Biochemist: The target is the ligand-binding domain of an AraC-type transcription regulator from Gammaproteobacteria: MGTGGPDTVTQTMQIDTGEITVWPENLAIDLVHTSPTIGRIRFLDQARYHEALFEALAEAEEDRSRSAPRAGGHARIEEFDAWDTPEAELLRLRAVKFCRALMNTDAIALQTADVLVVRRGQQIPAYQPERCVASLTYVLSGDTRFLFQHSSLGQHRFLVPEDTRPGDCFAAPNDMVLSVPPVASQVPLMLVSFGFRRLP

The starting design is an 84-residue minibinder: MSKIEELKEKIENTSDENKKFEYAFKLYAELKAELKQTDSKEERKSLYKQLYEAYKIMVDILPLGDDESYKRLQKLKDAYENIQ

The two are predicted to dock like this:
Amino acid sequence: MGTGGPDTVTQTMQIDTGEITVWPENLAIDLVHTSPTIGRIRFLDQARYHEALFEALAEAEEDRSRSAPRAGGHARIEEFDAWDTPEAELLRLRAVKFCRALMNTDAIALQTADVLVVRRGQQIPAYQPERCVASLTYVLSGDTRFLFQHSSLGQHRFLVPEDTRPGDCFAAPNDMVLSVPPVASQVPLMLVSFGFRRLP
Amino acid sequence: MSKIEELKEKIENTSDENKKFEYAFKLYAELKAELKQTDSKEERKSLYKQLYEAYKIMVDILPLGDDESYKRLQKLKDAYENIQ
């Protein structure tokens, strides 16, 4: 199988970002679902910044006084302000640009950022940023299968057909709740979950 | 010439806002790295002022609309004003 089998991506949307060099030139949003819209960007330049983010996250994880497991035994780090590195700022900028492009509006803003750490045997049964209109999940480490499920219509489920890999970024309206099956790998799954609010 | 001065020149000589944003982001990263290696009170004050200016360029070009960006701007401003 070659890269990007067409039956796993229903269409590709091009972003008019100009020549922002923190936004790779060949970046495209893959619309992996269209009702409601779920988009994926596969960032191929992850090596530029993931190591620095891992170091910052390792320090934050060791300070567990602010982290509380969600249902399913995963850890959550809610210290967005502790992420003052240039690499974290790059990720935030990319998340905002992605969400605005997918939703076709500049009238949304970043509200929350959480890091989810899912170790072997743990899972995410359901994750949804509170009081947000959209969410974006970025894969820092590990791979898994994402399941999106409508929050009020349990039969509207979308299993992403490919395993994730580091650098994958998914954006969805907030009524599509993310689930992750139990992690089998010794390499922890590490995700950044961004929540977005509508601007007045 | 240093990477910091090179980036400042690129910012001054660029009319393209996308490229200006990129240079400001890279300048911010270089200044943060320099700050980690600097103990002098006078030099740290200068670095915080430069960090504020670089970050402000980024926010003015691509406003994130979140309170955290403006809090970071204010934190940087407070840092260099309070160092004397």

How does it sit?

Structural biologist: Every structure and binding effect here is computed, with nothing measured. On the binder's second helix, F21 and F25 cover target V22, L90 and L93, E22 hydrogen-bonds to the target backbone at T21 and V22, and K32 pairs with target D84. Binder Y55 and R72 engage target E89, while the loop carrying L64 and D66 rests on target L93, V96 and L110. Each variant is compared with the parent sequence, the best design up to that point.

Biochemist: Are K19->H, F25->D, D66->T and R72->D together expected to increase affinity?

Structural biologist: No, a decrease is expected, and no reliable pose emerges. Binder F25 covered target V22, P86 and L90, a nonpolar patch ill-suited to aspartate. Binder K19 and R72 formed salt bridges with target E19 and E89, so several losses could contribute.

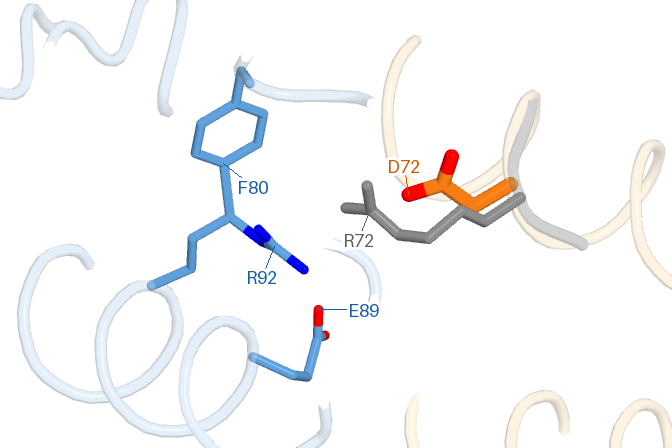
R72->D overlaid on the parent's pose near target E89 and R92, with the old side chain gray, the new one orange and target residues blue. These views use one predicted model apiece and draw its polar contacts as dashes; some don't hold up in repeat predictions, and the text doesn't count them.

Biochemist: Is the variant with E68->Y and I83->L predicted to be better, worse or tied?

Structural biologist: Better, so it becomes the parent sequence. Binder E68 sat near the like-charged target D81, whereas tyrosine packs against target D81, R92 and L110. Trading repulsion for packing plausibly outweighs the contacts binder N18 and P63 lose. Binder position 83 has no lasting contact either way, though neither edit is isolated.

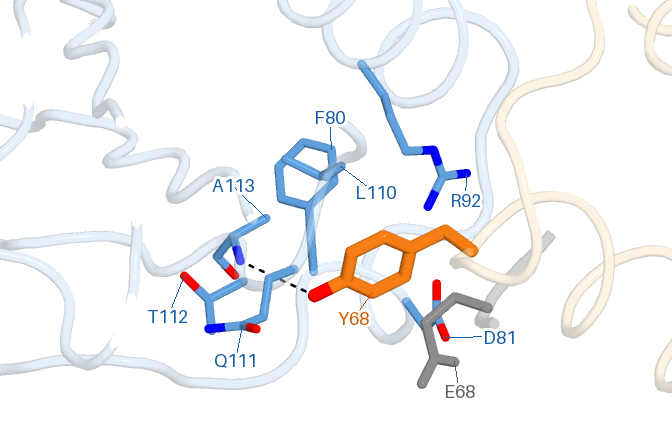
E68->Y beside target D81, R92 and L110.

Biochemist: Do N18->Y, K19->N, Y28->V and K71->Y raise, lower or preserve predicted binding?

Structural biologist: They lower it sharply, leaving the placement uncertain. Binder Y28 lay against target P86, which valine may not reach. The other positions had little or no contact, so the old interface hardly explains so large a drop.

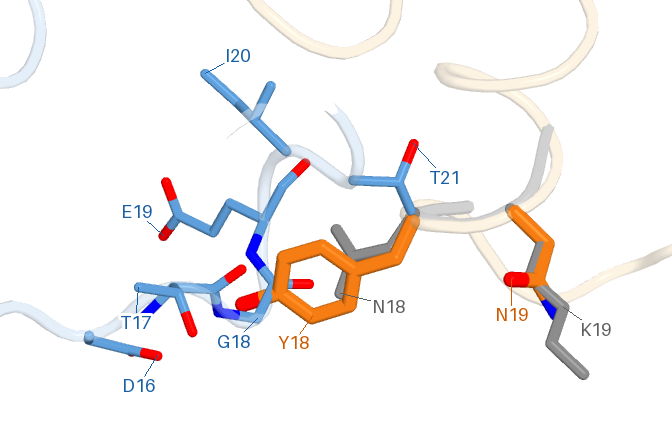
N18->Y and K19->N on the parent's pose, near target E19, I20 and T21.

Biochemist: Should we expect higher affinity from K19->E, Y55->K, L64->F and Y68->P?

Structural biologist: No, a large decrease is expected, with no dependable pose. Binder Y55 hydrogen-bonded to target E89, L64 fitted against target L93 and V96, and Y68 covered target D81, R92 and L110. All three change at once, and proline may also disturb the binder's fourth helix.

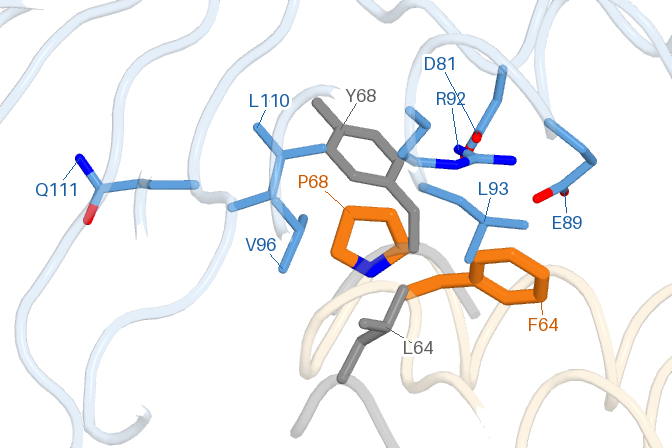
Y68->P and L64->F on the parent's pose, near target D81, R92, L93 and V96.

Biochemist: How would you tag the prediction for K19->E, L27->A, P63->N and R72->K?

Structural biologist: Better, and all four carry forward. Binder K72 keeps arginine's salt bridges to target D84 and E89, while positions 19 and 27 make no stable contact. The backbones of binder L62 and N63 now hydrogen-bond to target R100, that of G65 bonds to target R197, and D66 settles against target L110, although D67 loses its salt bridge to target R197. Replacing proline may let the loop seat better, but no edit is tested alone.

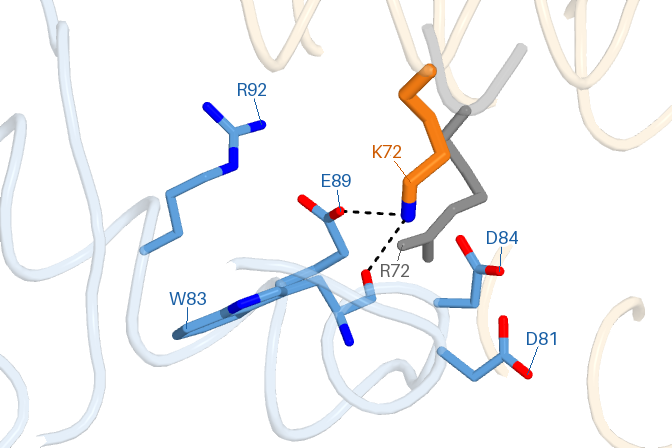
R72->K beside target D84, E89 and R92.

Biochemist: What happens to modelled binding with A29->N, D60->E, Y68->D and K75->Y?

Structural biologist: It falls steeply, and the binder finds no clear position. Binder A29 touched target P86, Y68 lay on target R92, and K75 paired with target D81. Losing both the ring and the lysine while adding an acid near target D81 could be costly.

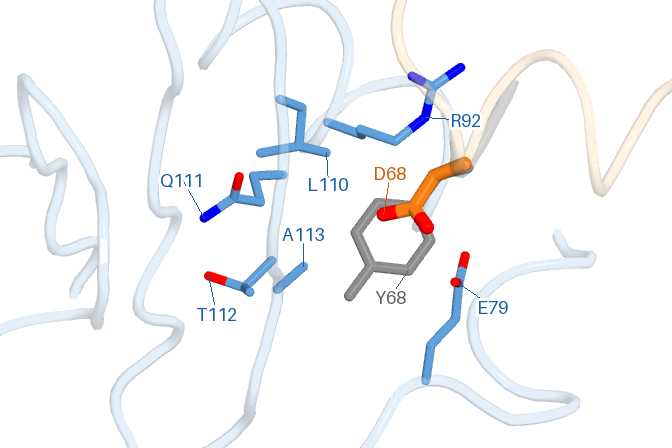
Y68->D on the parent's pose, near target R92 and L110.

Biochemist: Is Y28->F expected to increase affinity?

Structural biologist: No, a decrease is expected. Binder Y28 only grazes target D84, P86 and E89, and phenylalanine brushes just E89. The hydroxyl may suit this acidic edge, but such faint contacts explain little.

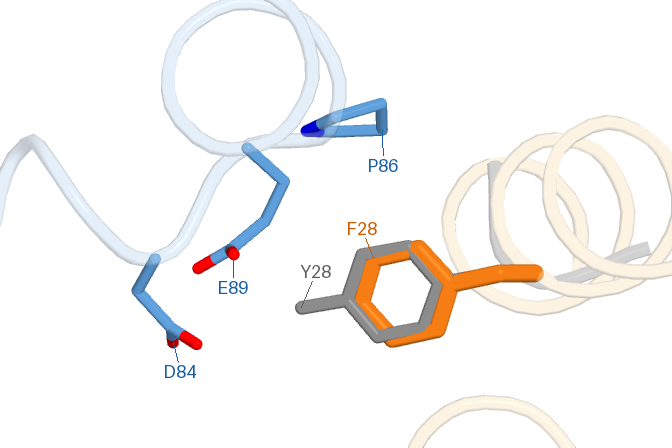
Y28->F beside target D84, P86 and E89.

Biochemist: Better, worse or tied in the predictions: F21->T, E22->L, F25->Y and Y28->H?

Structural biologist: Much worse, without a trustworthy pose. Binder F21 and F25 covered target V22, L90 and L93, and E22 bonded to the backbone of target V22. Threonine offers less nonpolar surface and leucine's side chain cannot hydrogen-bond, though the blame cannot be apportioned.

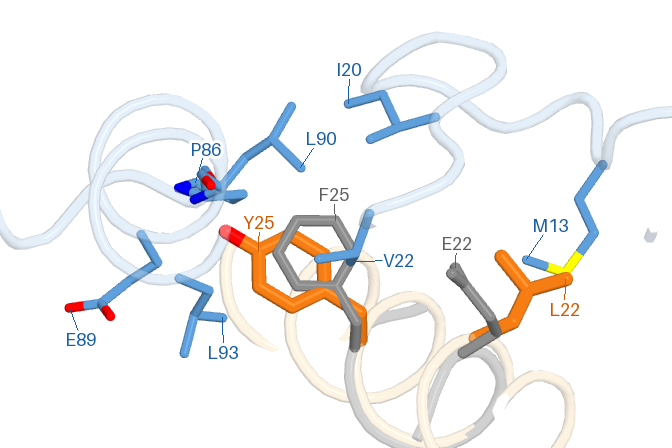
F25->Y and E22->L on the parent's pose, near target V22, P86, L90 and L93.

Biochemist: Does L64->W raise, lower or preserve predicted binding?

Structural biologist: It lowers it greatly, and the complex no longer models convincingly. Binder L64 nestles against target V96. Tryptophan is also hydrophobic, so its bulk or shape is the likely problem.

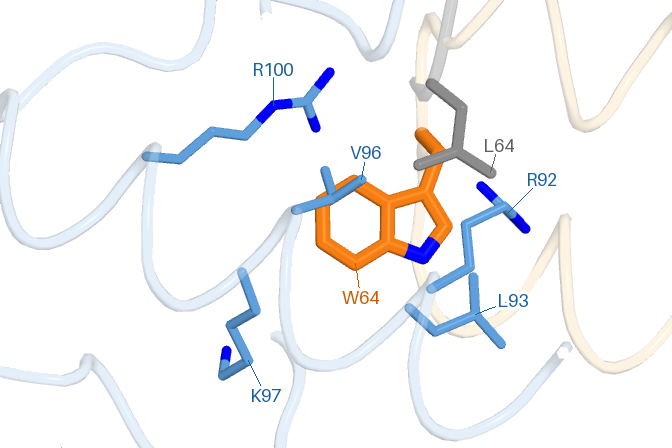
L64->W near target L93, V96 and R100.

Biochemist: Would E22->H be expected to strengthen binding?

Structural biologist: No, it is expected to weaken it. Binder E22 lay against target T21 and V22 and hydrogen-bonded to the V22 backbone. Histidine packs and bonds only with target T21. Binder F21 and Y68 gain contacts with target I20 and W83, apparently too little to replace that backbone anchor.

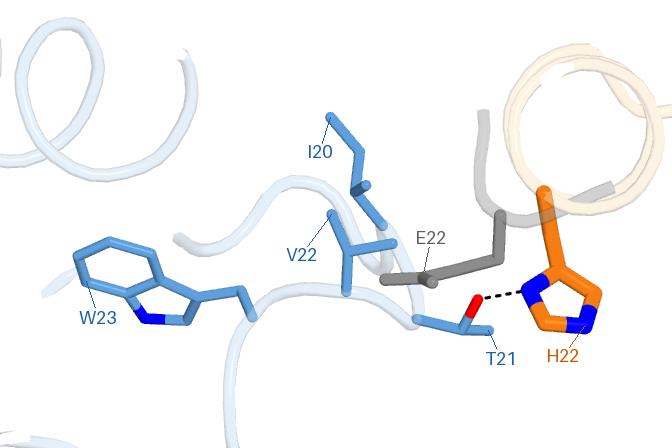
E22->H beside target T21, V22 and W23.

Biochemist: Which tag fits the prediction for N18->F, F25->L, Y55->R and K75->R?

Structural biologist: Worse, by a wide margin, with the pose unresolved. Binder F25 spanned target V22, P86, E89 and L90, while Y55 hydrogen-bonded to target E89 and R92. Leucine covers less, and arginine at binder position 55 could repel target R92, but these are guesses among four edits.

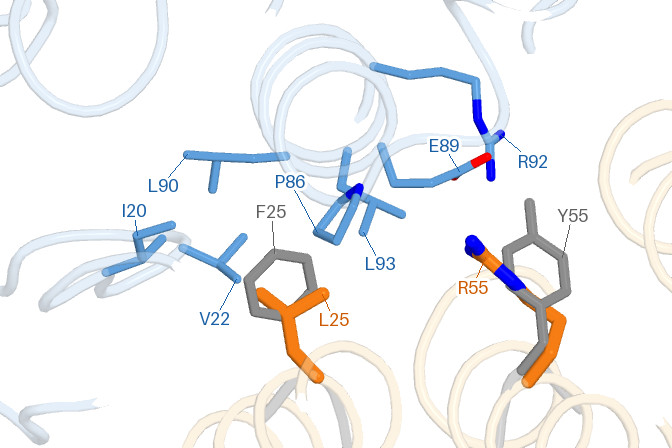
F25->L and Y55->R on the parent's pose, near target V22, E89, L90 and R92.

Biochemist: Which way does computed binding go with F25->A and Y68->E?

Structural biologist: Far down, with no credible pose. Two binder rings disappear: F25 from the patch around target V22 and L90, and Y68 from target R92. Alanine probably leaves a gap, and glutamate restores an acid near target D81.

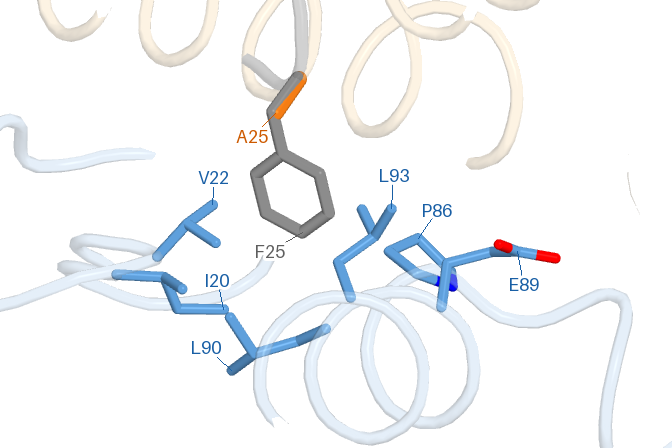
F25->A on the parent's pose, near target V22, P86 and L90.

Biochemist: Is A29->I expected to increase affinity?

Structural biologist: Yes, a large increase is expected, and this becomes the parent sequence. Binder A29 reached only target P86, while isoleucine also contacts target I15 and T17. Binder K26 and E30 gain hydrogen bonds to target T17, K26 through the target's backbone. The larger branched side chain seems to fill spare room and engage that target loop.

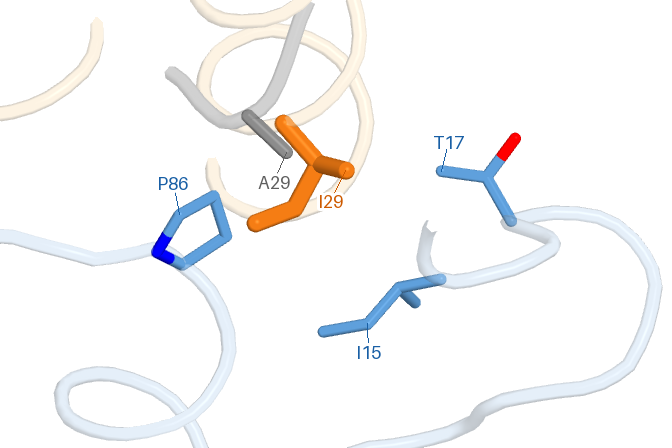
A29->I beside target I15, T17 and P86.

Biochemist: Is D66->E predicted to be better, worse or tied?

Structural biologist: Far worse. Binder D66 formed a salt bridge with target R92 and rested on target L110, and glutamate maintains neither. The pose shifts, with binder F21 leaving target K97, and E22 losing target T21 and its bond to the V22 backbone. The charge is unchanged, so side-chain length probably matters.

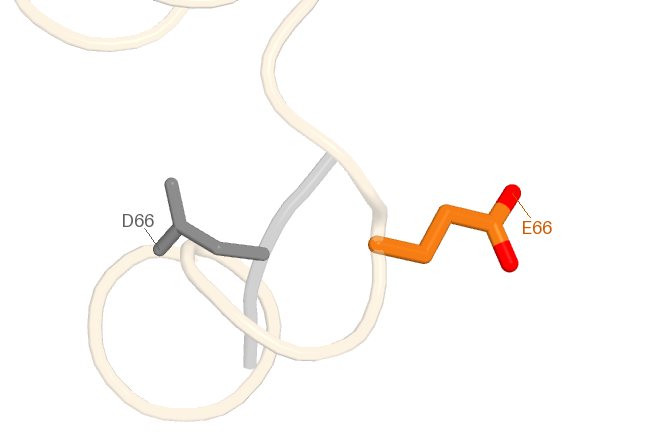
D66->E with the old binder overlaid on the new pose, where no target residue is near enough to draw.

Biochemist: Does E22->F raise, lower or preserve modelled binding?

Structural biologist: It lowers it markedly, and no convincing pose remains. In this parent sequence, binder E22 hydrogen-bonds to the backbone of both target V22 and W23. A phenyl ring cannot replace those bonds, which fits the histidine result.

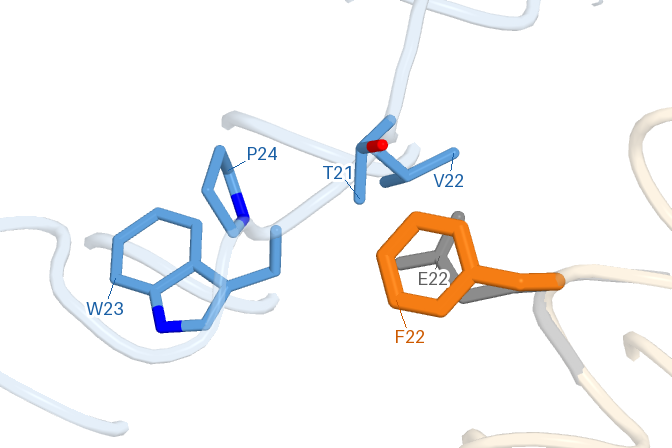
E22->F on the parent's pose, near target T21, V22 and W23.

Biochemist: Do you expect affinity to rise with E22->R and F25->L?

Structural biologist: No, a large fall is expected, and the placement is unreliable. Arginine donates hydrogen bonds where binder E22 presumably accepts them, and leucine offers less surface than binder F25 to target V22, L90 and L93. Either could be responsible.

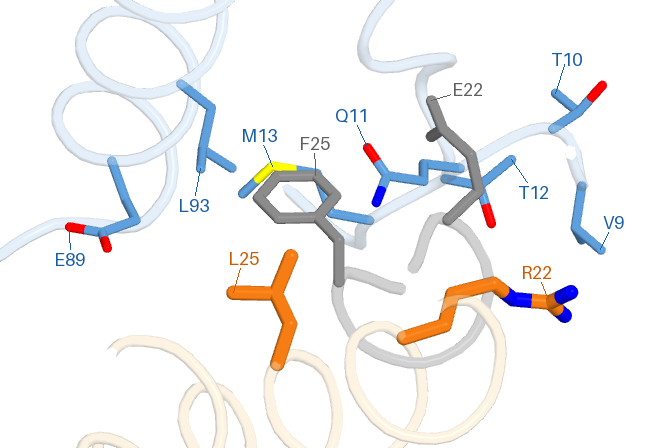
F25->L and E22->R with target Q11, M13, E89 and L93.

Biochemist: Which design comes out best overall?

Structural biologist: The A29->I variant, which also carries K19->E, L27->A, P63->N, E68->Y, R72->K and I83->L. It is predicted to bind far better than the start, with a confidently modelled interface.

Its sequence is: MSKIEELKEKIENTSDENEKFEYAFKAYIELKAELKQTDSKEERKSLYKQLYEAYKIMVDILNLGDDYSYKKLQKLKDAYENLQ

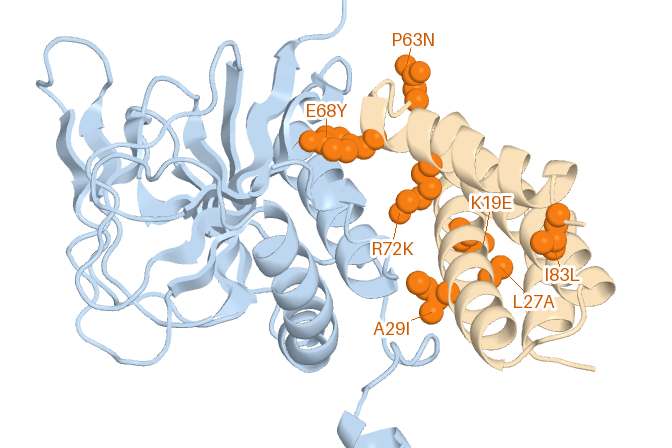
The final complex, with the target pale blue, the binder pale orange and side chains that differ from the start as orange spheres.

Biochemist: What does this target want from a binder?

Structural biologist: The predictions favor a hydrophobic face on the second helix: binder F21 and F25 over target V22, L90 and L93, and I29 against target I15, T17 and P86. Around it, they favor polar anchors, with binder E22 on the backbone of target V22 and W23, and K26 and E30 on target T17.

Target D84 and E89 suit positive partners, binder K32 and K72, while binder Y55 and Y68 lie along target E89, R92 and D81. In the binder's loop, the predictions favor leucine at 64 against target V96, a short acid at 66 for target R92, and backbone hydrogen bonds to target R100 and R197.

Single edits argue against histidine or phenylalanine at binder position 22, removing the hydroxyl at 28, tryptophan at 64 and lengthening the acid at 66. Replacing binder F21, F25, Y55 or Y68 also goes with weaker predicted binding, but always alongside other edits, so that warning is less certain.